Replacements in a Nanobody Directed at a Bacterial Methyltransferase Type 11 Domain-Containing Protein

The target was a bacterial methyltransferase type 11 domain-containing protein, with the sequence: MGIDFKEADGDEKIPFENEYFDIITNRHGAYNVTELKRVLKKDGIFITQQVGAENDRELVEMLLPEYKDLPYAEHYLNIKQQEISEQGFEILESGETFQPIKFFDTGALVWFAKIIEWEFPNFSVESHLDNLYKVQEIIESNGAVEGRIHRFYIVGKKI
The starting binder was a nanobody, numbered, like the target, sequentially along the chain shown: QVQLVESGGGVVQPGRSLRLSCAASGSKVSTYFMGWYRQAPGKQRELVASINTQYGRTNYADSVKGRFTISRDNSKNTMYLQMNSLKPEDTAVYYCYAQIQISRDPYYYRYRGYWGQGTQVTVSS

This is the structural model for those sequences.
Amino acid sequence: MGIDFKEADGDEKIPFENEYFDIITNRHGAYNVTELKRVLKKDGIFITQQVGAENDRELVEMLLPEYKDLPYAEHYLNIKQQEISEQGFEILESGETFQPIKFFDTGALVWFAKIIEWEFPNFSVESHLDNLYKVQEIIESNGAVEGRIHRFYIVGKKI
Amino acid sequence: QVQLVESGGGVVQPGRSLRLSCAASGSKVSTYFMGWYRQAPGKQRELVASINTQYGRTNYADSVKGRFTISRDNSKNTMYLQMNSLKPEDTAVYYCYAQIQISRDPYYYRYRGYWGQGTQVTVSS
């Protein structure tokens, strides 16, 4: 016996018939609650994990103090679970975390910022060297620099 | 254990009003979303009205807009639904629903949805 897995972009129209799925999972992607409800069977389960609006904000402020935009605007559990609940899901469980992330050397932080460059737009060592010296001072004084990893998840059941 | 207790249901004639209440039992309860849902025989449970307790935003199903008003007394964790100009189509079991914080971890906030047992509203001429 096997589980039948299908993949689709979930932000608009899902190319499956009504009441097709028992479970839909989504990780860090857009979704359309109306379409999710359409393609889920009665009592079907929607599970999503998302990056929150506060993700890495402290680190961004250290490296790019001029940058004001939020790449995950409105990504808060409170807001998103309300939207899902209002469109015909009950929340079986949800959770939101603000776990610390620490960097013990400036080079590690530089590497991190280059890996997730969409959170650190236009960051470069050359352009932001003064800010990196400030980070180094904090590491020398406190042992590390610290940010927060903001994540949330929602487990919803179609009503 | 957290329990949601509805009251205020009953049998009324078309055009009359009812006021539903939903109280969370137990000690102080932290909620971010509360709502009223209803289910008529043979139909799916549907949202009637909701309130976001952090932003004070309310939402209503189109079928009840202008007739029903949701409100909350934050000091009592009690939610109300004022139902005016009732119609036979409003006949249903009305359920209170709340998303209640179930953890106290400083880094991890967990929530769970809870339903009340339901209160019958019957609008009959």
């Amino acid at each position: 016996m096997g589980i039948d897995f299908k993949e689709a972009d979930g932000d608009e129209k899902i190319p499956f018939e009504n009441e097709y799925f028992d479970i839909i999972t989504n990780r860090h992607g857009a979704y359309n609650v109306t379409e999710l409800k359409r393609v889920l069977k009665k009592d079907g389960i929607f599970i999503t994990q998302q990056v929150g609006a506060e993700n890495d904000r402290e680190l961004v402020e250290m490296l790019l103090p001029e940058y004001k935009d939020l790449p995950y605007a409105e990504h808060y559990l409170n807001i998103k679970q309300q939207e899902i609940s209002e469109q015909g899901f009950e929340i079986l469980e949800s959770g939101e975390t603000f776990q610390p992330i620490k960097f013990f050397d400036t080079g590690a932080l530089v590497w991190f910022a280059k890996i997730i460059e969409w959170e650190f737009p236009n960051f470069s060592v050359e352009s932001h060297l003064d800010n990196l010296y400030k980070v180094q001072e904090i590491i020398e004084s406190n042992g590390a620099v610290e940010g927060r990893i903001h994540r949330f998840y929602i487990v919803g059941k179609k009503i | 254990q957290v329990q949601l207790v509805e009251s205020g249901g009953g049998v009324v004639q078309p055009g009359r009003s009812l006021r539903l209440s939903c109280a969370a039992s137990g000690s102080k309860v932290s909620t971010y979303f509360m709502g009223w849902y209803r289910q008529a025989p043979g139909k799916q449970r549907e949202l009637v009205a909701s309130i976001n307790t952090q932003y004070g935003r309310t939402n209503y199903a189109d079928s009840v807009k202008g007739r029903f008003t949701i409100s909350r007394d934050n000091s009592k964790n009690t939610m109300y639904l004022q139902m005016n100009s009732l119609k036979p189509e409003d006949t249903a079991v009305y359920y209170c629903y709340a998303q209640i914080q179930i953890s106290r971890d400083p880094y991890y906030y967990r929530y769970r949805g809870y339903w009340g047992q339901g209160t019958q509203v019957t609008v009959s001429s």
All structures and binding outcomes reported here were computed by structure prediction; none was measured in an experiment.

The first candidate carried two replacements, F33Y/S50R, in CDR1 and CDR2 of the binder. It was expected to be a much weaker binder than the starting design, which remained the baseline. In that design, F33 packed against Q82, S85 and E86 of the target, and S50 hydrogen-bonded to E86. With both residues changed, the prediction settled on no reliable placement, so there were no new contacts to compare. The bulk of arginine in place of a small serine may have been part of the problem, but the two replacements were not separated.

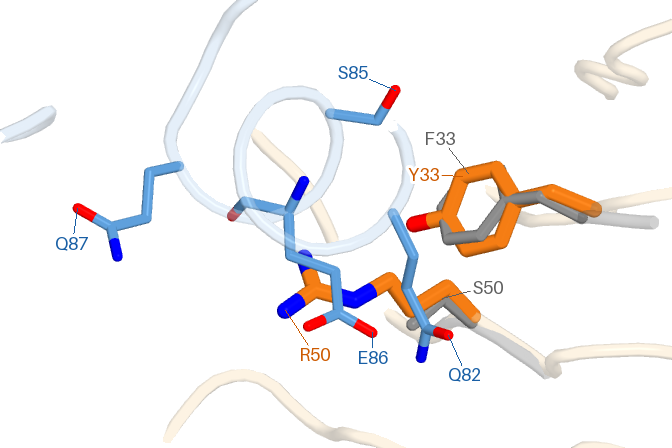
Close-up of F33Y/S50R laid onto the earlier design's pose, with the old side chains in gray, the new ones in orange and target residues Q82, S85, E86 and Q87 in blue. In every panel, a dashed line is a polar contact in that particular model; the discussion ignores those that don't recur across predictions.

The replacement Y108T, in CDR3, was predicted to improve binding by a large margin, and it was carried forward as the new baseline. Y108 had packed on G95, T97 and Y153 of the target and hydrogen-bonded to Y153. T108 had a smaller footprint, packing on T97 and hydrogen-bonding to it. Elsewhere, the binder's Y32 gained packing on L77 and a hydrogen bond to E96. A plausible reading is that a small polar side chain suited the area around T97 better than a bulky aromatic one.

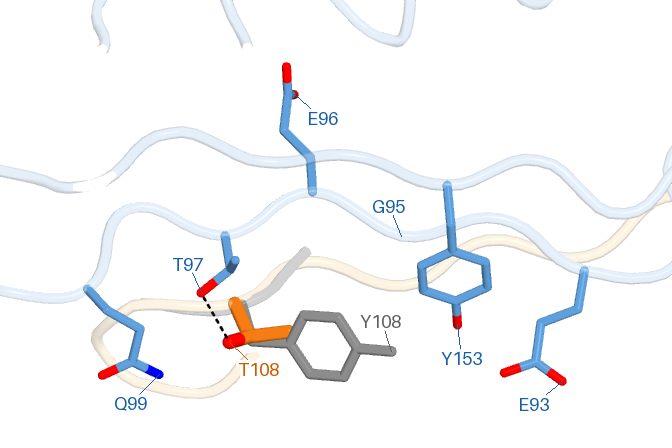
Close-up of Y108T with target residues E93, G95, E96, T97, Q99 and Y153.

F33M, in CDR1, was superior to the baseline by the score and replaced it. The contacts do not readily explain this. F33 had packed on Q82, S85 and E86 of the target, whereas M33 made only slight contact with Q81. Around it, Y32 gained a hydrogen bond to the backbone of N78 but lost the one to E96, L47 gained packing on S85, and S50 exchanged its hydrogen bond to E86 for one to Q82. Y37 lost its hydrogen bond to the backbone of S85. Methionine kept the position nonpolar without the aromatic ring, but the source of the gain remained unclear.

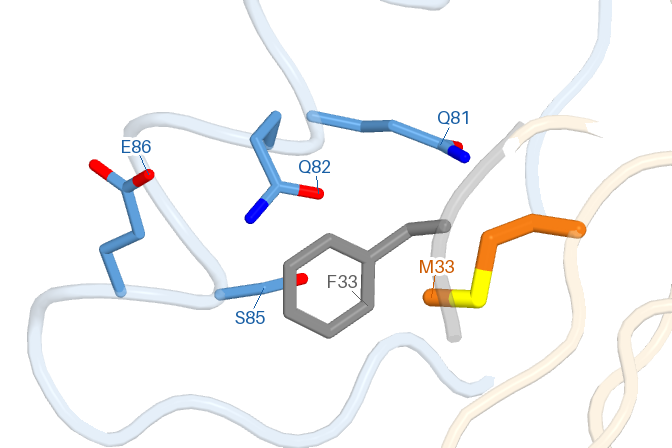
Close-up of F33M with target residues Q81, Q82, S85 and E86.

With Y109P, in CDR3, the candidate was predicted to bind far more weakly than the baseline, and the replacement was dropped. Y109 had paired backbone to backbone with E96 of the target and packed its ring on F98. The proline version gave no dependable pose. Proline has a constrained backbone that lacks an N–H group, which probably made it a poor substitute in a stretch held by backbone pairing.

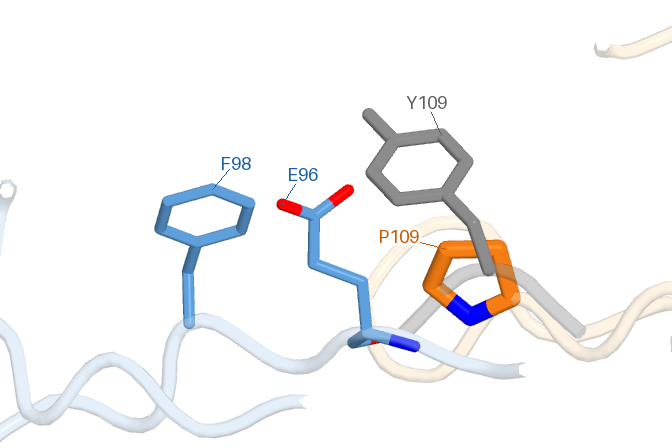
Close-up of Y109P with target residues E96 and F98.

Y97F, also in CDR3, was level with the baseline by the score, and it was not carried forward. The hydroxyl-bearing side chain of Y97 had hydrogen-bonded to the backbone of I91. F97 lost that bond and was left with marginal contact to E90 and I91 of the target, while the binder's T108 gained a hydrogen bond to Q99. The lost hydrogen bond therefore seemed to contribute little to the predicted binding, or to have been offset elsewhere.

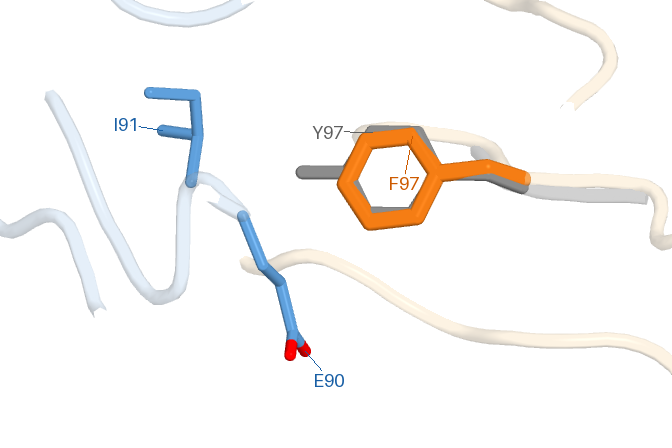
Close-up of Y97F with target residues E90 and I91.

The next candidate combined Y32N in CDR1 with Y109Q in CDR3. It was expected to be a stronger binder than the baseline, and both replacements were carried forward. Y32 had packed on L77 and N78 of the target and hydrogen-bonded to the backbone of N78. N32 kept that bond, packed on N78 and Q81, and added a hydrogen bond to Q81. At the other site, Q109 preserved the backbone pairing with E96 but gave up the packing on F98. M33 now packed on Q82, and Y37 regained its hydrogen bond to the backbone of S85. The compact polar asparagine was a reasonable match for N78 and Q81, yet the pair was tested together, so the improvement cannot be assigned to either residue.

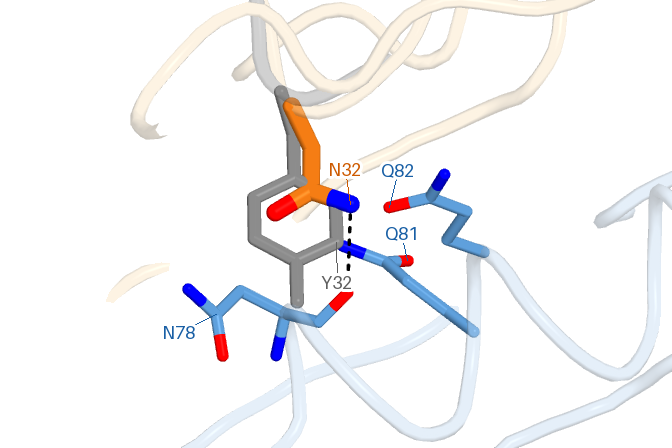
Close-up of Y32N, with the earlier binder laid onto the new pose and target residues N78, Q81 and Q82 shown.

Q54H, in CDR2, left the predicted binding about where it was, and the baseline was kept. Q54 had hydrogen-bonded to N78 of the target; H54 made no more than a glancing contact with the same residue. This polar contact at the rim of CDR2 appeared to carry little weight in the prediction.

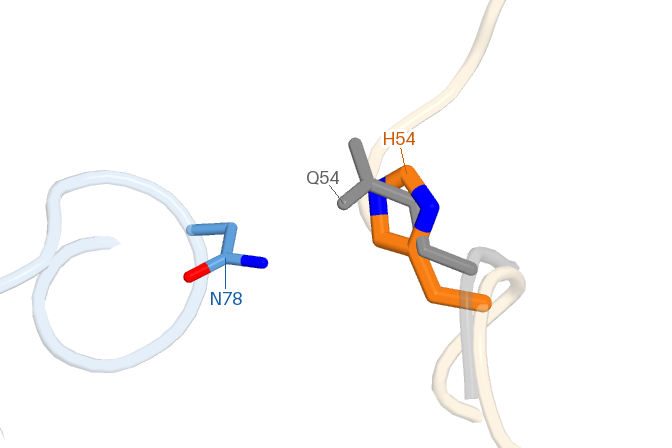
Close-up of Q54H with target residue N78.

Q99N, in CDR3, was inferior to the baseline by a wide margin and was rejected. Q99 had packed on Q81 and I91 of the target, with hydrogen bonds to S85 and to the backbone of Q81. N99 still packed on I91 and formed hydrogen bonds to Q81 and to the backbone of I91, but its contact with S85 was gone. At the same time, N32 lost its packing on N78 and Q81 and its hydrogen bond to the backbone of N78. Asparagine has the same amide group on a shorter side chain, which may have been too short to hold the original set of contacts.

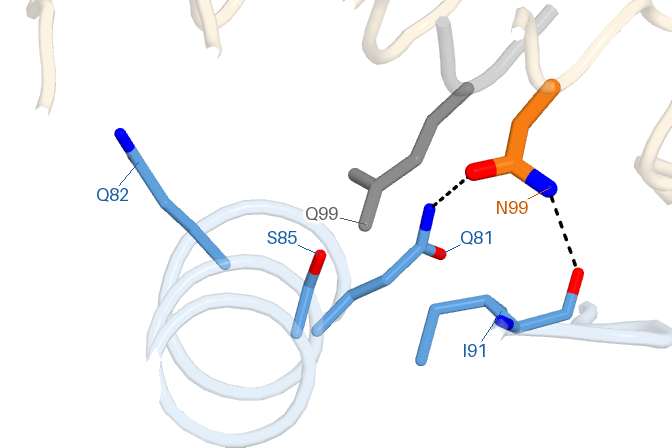
Close-up of Q99N with target residues Q81, Q82, S85 and I91.

The replacement S50F, in CDR2, was predicted to impair binding severely, so the baseline stood. S50 had hydrogen-bonded to E86 of the target and packed on it. F50 packed on both Q82 and E86 but could not replace the hydrogen bond, and N32 again lost its packing on N78 and Q81. A large nonpolar ring was probably a poor partner for the charged E86.

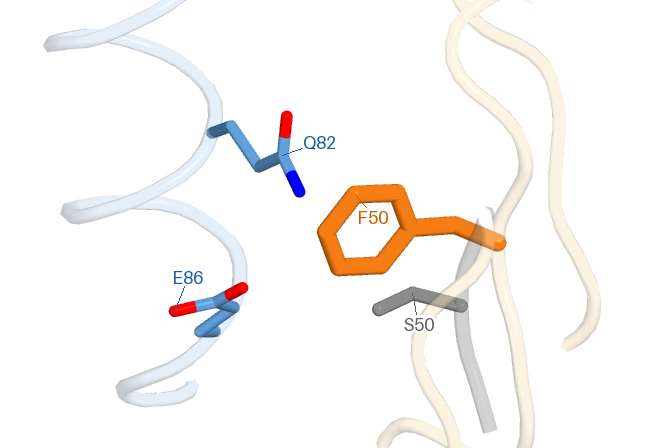
Close-up of S50F with target residues Q82 and E86.

R110F, in CDR3, was expected to be a weaker binder than the baseline and was not kept. R110 had formed a salt bridge with E93 of the target. Without it, the nanobody was placed differently, with F110 packing on A8, I14, F21 and I24, a nonpolar group of target residues away from the original site. Exchanging a positive charge for an aromatic ring likely removed an anchor at E93 and favored greasier surroundings.

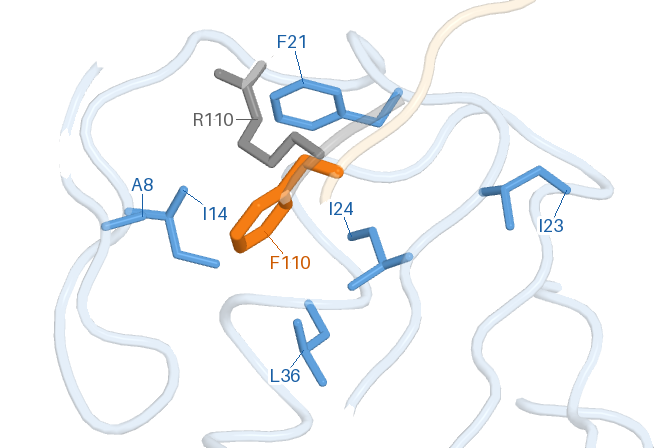
Close-up of R110F, with the earlier binder laid onto the new pose and target residues A8, I14, F21, I23, I24 and L36 shown.

A second replacement at that CDR2 serine, S50D, was far inferior to the baseline by the score and was discarded. In place of the contacts S50 made with E86, D50 hydrogen-bonded to Q82 of the target and packed on it. This left its negative charge close to that of E86, and repulsion between the two is a likely reason for the decline. N32 also lost its contacts with N78 and its packing on Q81.

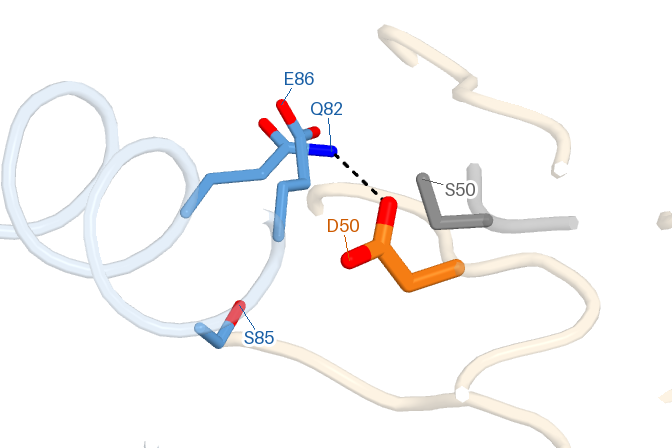
Close-up of S50D with target residues Q82, S85 and E86.

N52W, in CDR2, was predicted to impair binding, and the baseline did not change. N52 had packed on Q82 of the target and hydrogen-bonded to it. W52 spread over N78, Q81 and Q82 but lost the hydrogen bond. Elsewhere, R112 gained a salt bridge with E93, while N32 lost its packing on N78 and Q81. The broader contact did not compensate, perhaps because the large ring crowded the neighboring CDR1 residue out of its place.

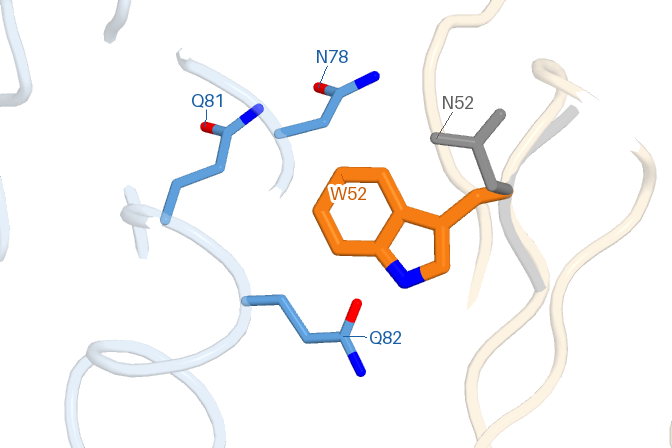
Close-up of N52W, with the earlier binder laid onto the new pose and target residues N78, Q81 and Q82 shown.

Another pair, N52D in CDR2 and Y107P in CDR3, was expected to bind much more weakly than the baseline and went no further. N52 lost its contacts with Q82 when changed to aspartate, and D52 only grazed N78 of the target. Y107 had paired backbone to backbone with F98 and packed on Q99 and P100; P107 packed on F98 and Q99 without the pairing. The missing backbone bond is a plausible contributor, but the candidate does not show how much each replacement cost.

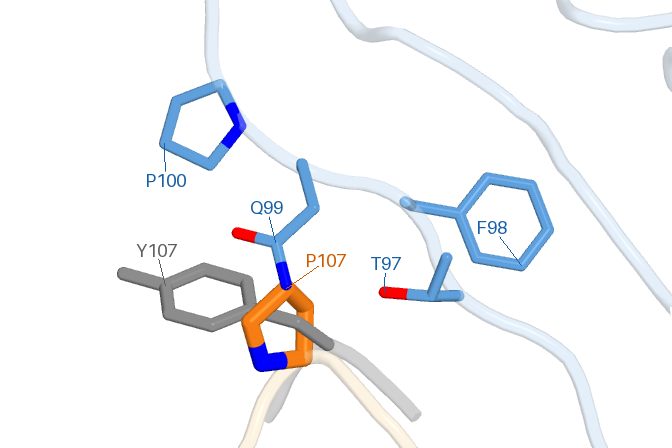
Close-up of Y107P with target residues T97, F98, Q99 and P100.

G113H, in CDR3, was much inferior to the baseline by the score and was not adopted. G113 had paired backbone to backbone with I91 of the target. H113 made more contacts, packing on I91, L92, E93 and S94 and hydrogen-bonding to S94, but its backbone pairing moved to L92 and the whole pose shifted. Room for a residue without a side chain probably mattered more here than added contact.

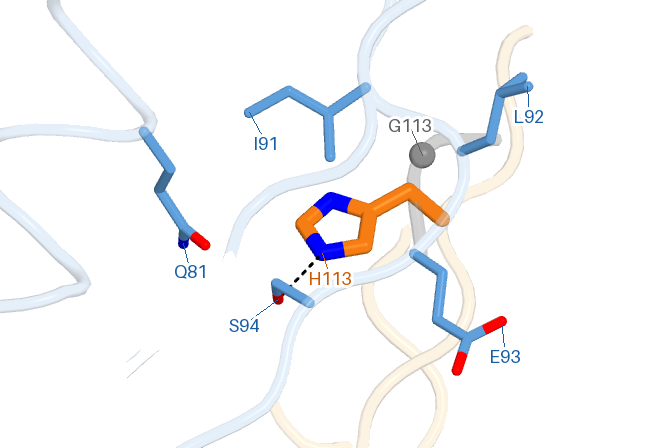
Close-up of G113H with target residues Q81, I91, L92, E93 and S94.

For Y111K, in CDR3, the prediction was a large loss of binding, and Y111 was retained. Its ring had packed on L77 and Q81 of the target while its backbone paired with S94. No trustworthy pose emerged for the lysine version, so its contacts could not be read. A charged, flexible chain is a poor replacement for an aromatic ring resting on leucine, which may account for the result.

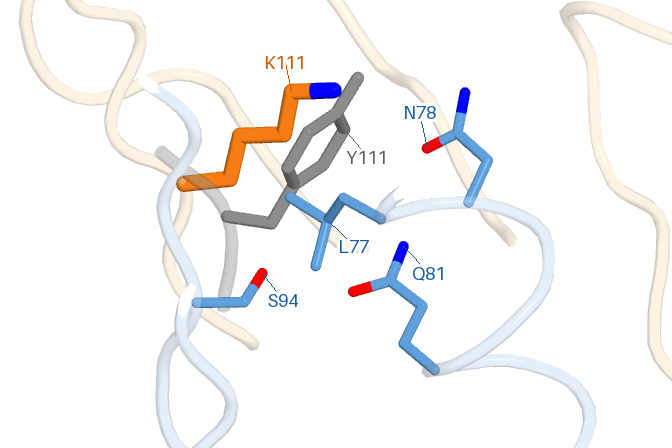
Close-up of Y111K with target residues L77, N78, Q81 and S94.

G113V returned to the CDR3 glycine that pairs with I91 of the target. It too was expected to be a far weaker binder, and the baseline was unchanged. The model offered no firm placement for this candidate. Valine is much smaller than histidine, which suggests that even a modest side chain was too large at this position.

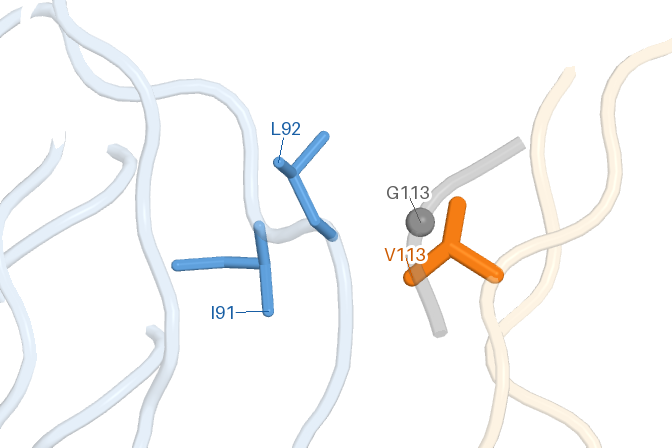
Close-up of G113V with target residues I91 and L92.

Q109G, in CDR3, was predicted to weaken binding relative to the baseline and was not carried forward. The backbone pairing with E96 of the target survived, and R112 gained a hydrogen bond to the backbone of L92. The listed contacts therefore do not explain the loss. It may reflect the absence of glutamine's polar side chain, although that side chain had no recorded contact of its own.

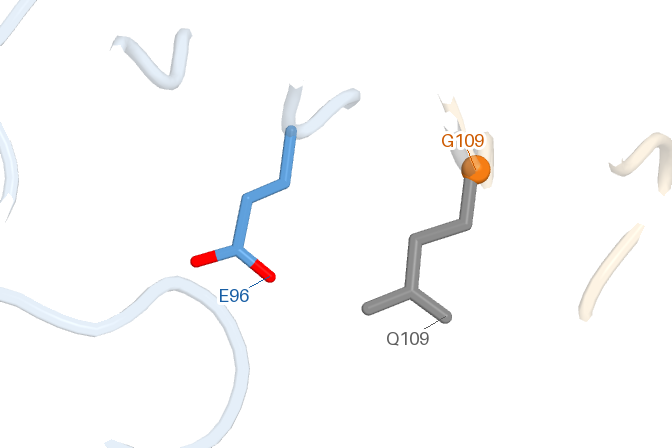
Close-up of Q109G with target residue E96.

The best design overall was therefore the baseline carrying Y32N/F33M/Y108T/Y109Q, which was predicted to bind far more strongly than the starting nanobody: QVQLVESGGGVVQPGRSLRLSCAASGSKVSTNMMGWYRQAPGKQRELVASINTQYGRTNYADSVKGRFTISRDNSKNTMYLQMNSLKPEDTAVYYCYAQIQISRDPYTQRYRGYWGQGTQVTVSS

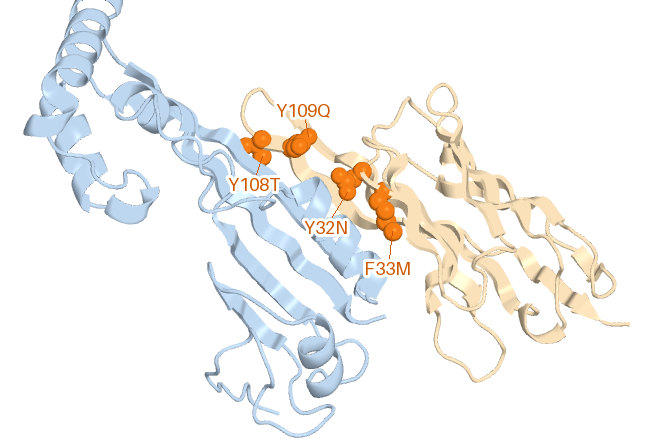
The whole final complex, with the target in pale blue, the binder in pale orange and the side chains that differ from the start as orange spheres.

Taken together, the predictions favor a binder that lays CDR3 along the target's E90–P100 stretch through backbone pairing, while CDR1 and CDR2 meet the helical residues N78 to E86. In CDR3, they favor glycine at 113, where both larger residues failed, and glutamine at 99, where the shorter asparagine did. They also favor arginine at 110, facing E93, and an aromatic residue at 111, against L77, although lysine was the only alternative tried there. Threonine was preferred to tyrosine at 108. At 109, glutamine was preferred to glycine, and proline failed when tested in place of the original tyrosine.

In CDR2, position 50 calls for a small, uncharged polar residue beside E86: phenylalanine and aspartate each failed, and arginine failed alongside a second change. Asparagine at 52 was better than tryptophan, while aspartate was tested only together with Y107P. In CDR1, methionine was preferred to phenylalanine at 33 for reasons the contacts leave open, and asparagine at 32 is supported only in combination with Q109. Positions 54 and 97 tolerated the single replacement tried at each. The predictions thus advise against negative charge near E86, bulk at 50 or 113, and proline where the CDR3 backbone pairs with the target, with the caveat that Y107P was never tested alone. The framework contacts from Y37, R45, L47 and W115 were not varied, so their importance remains open.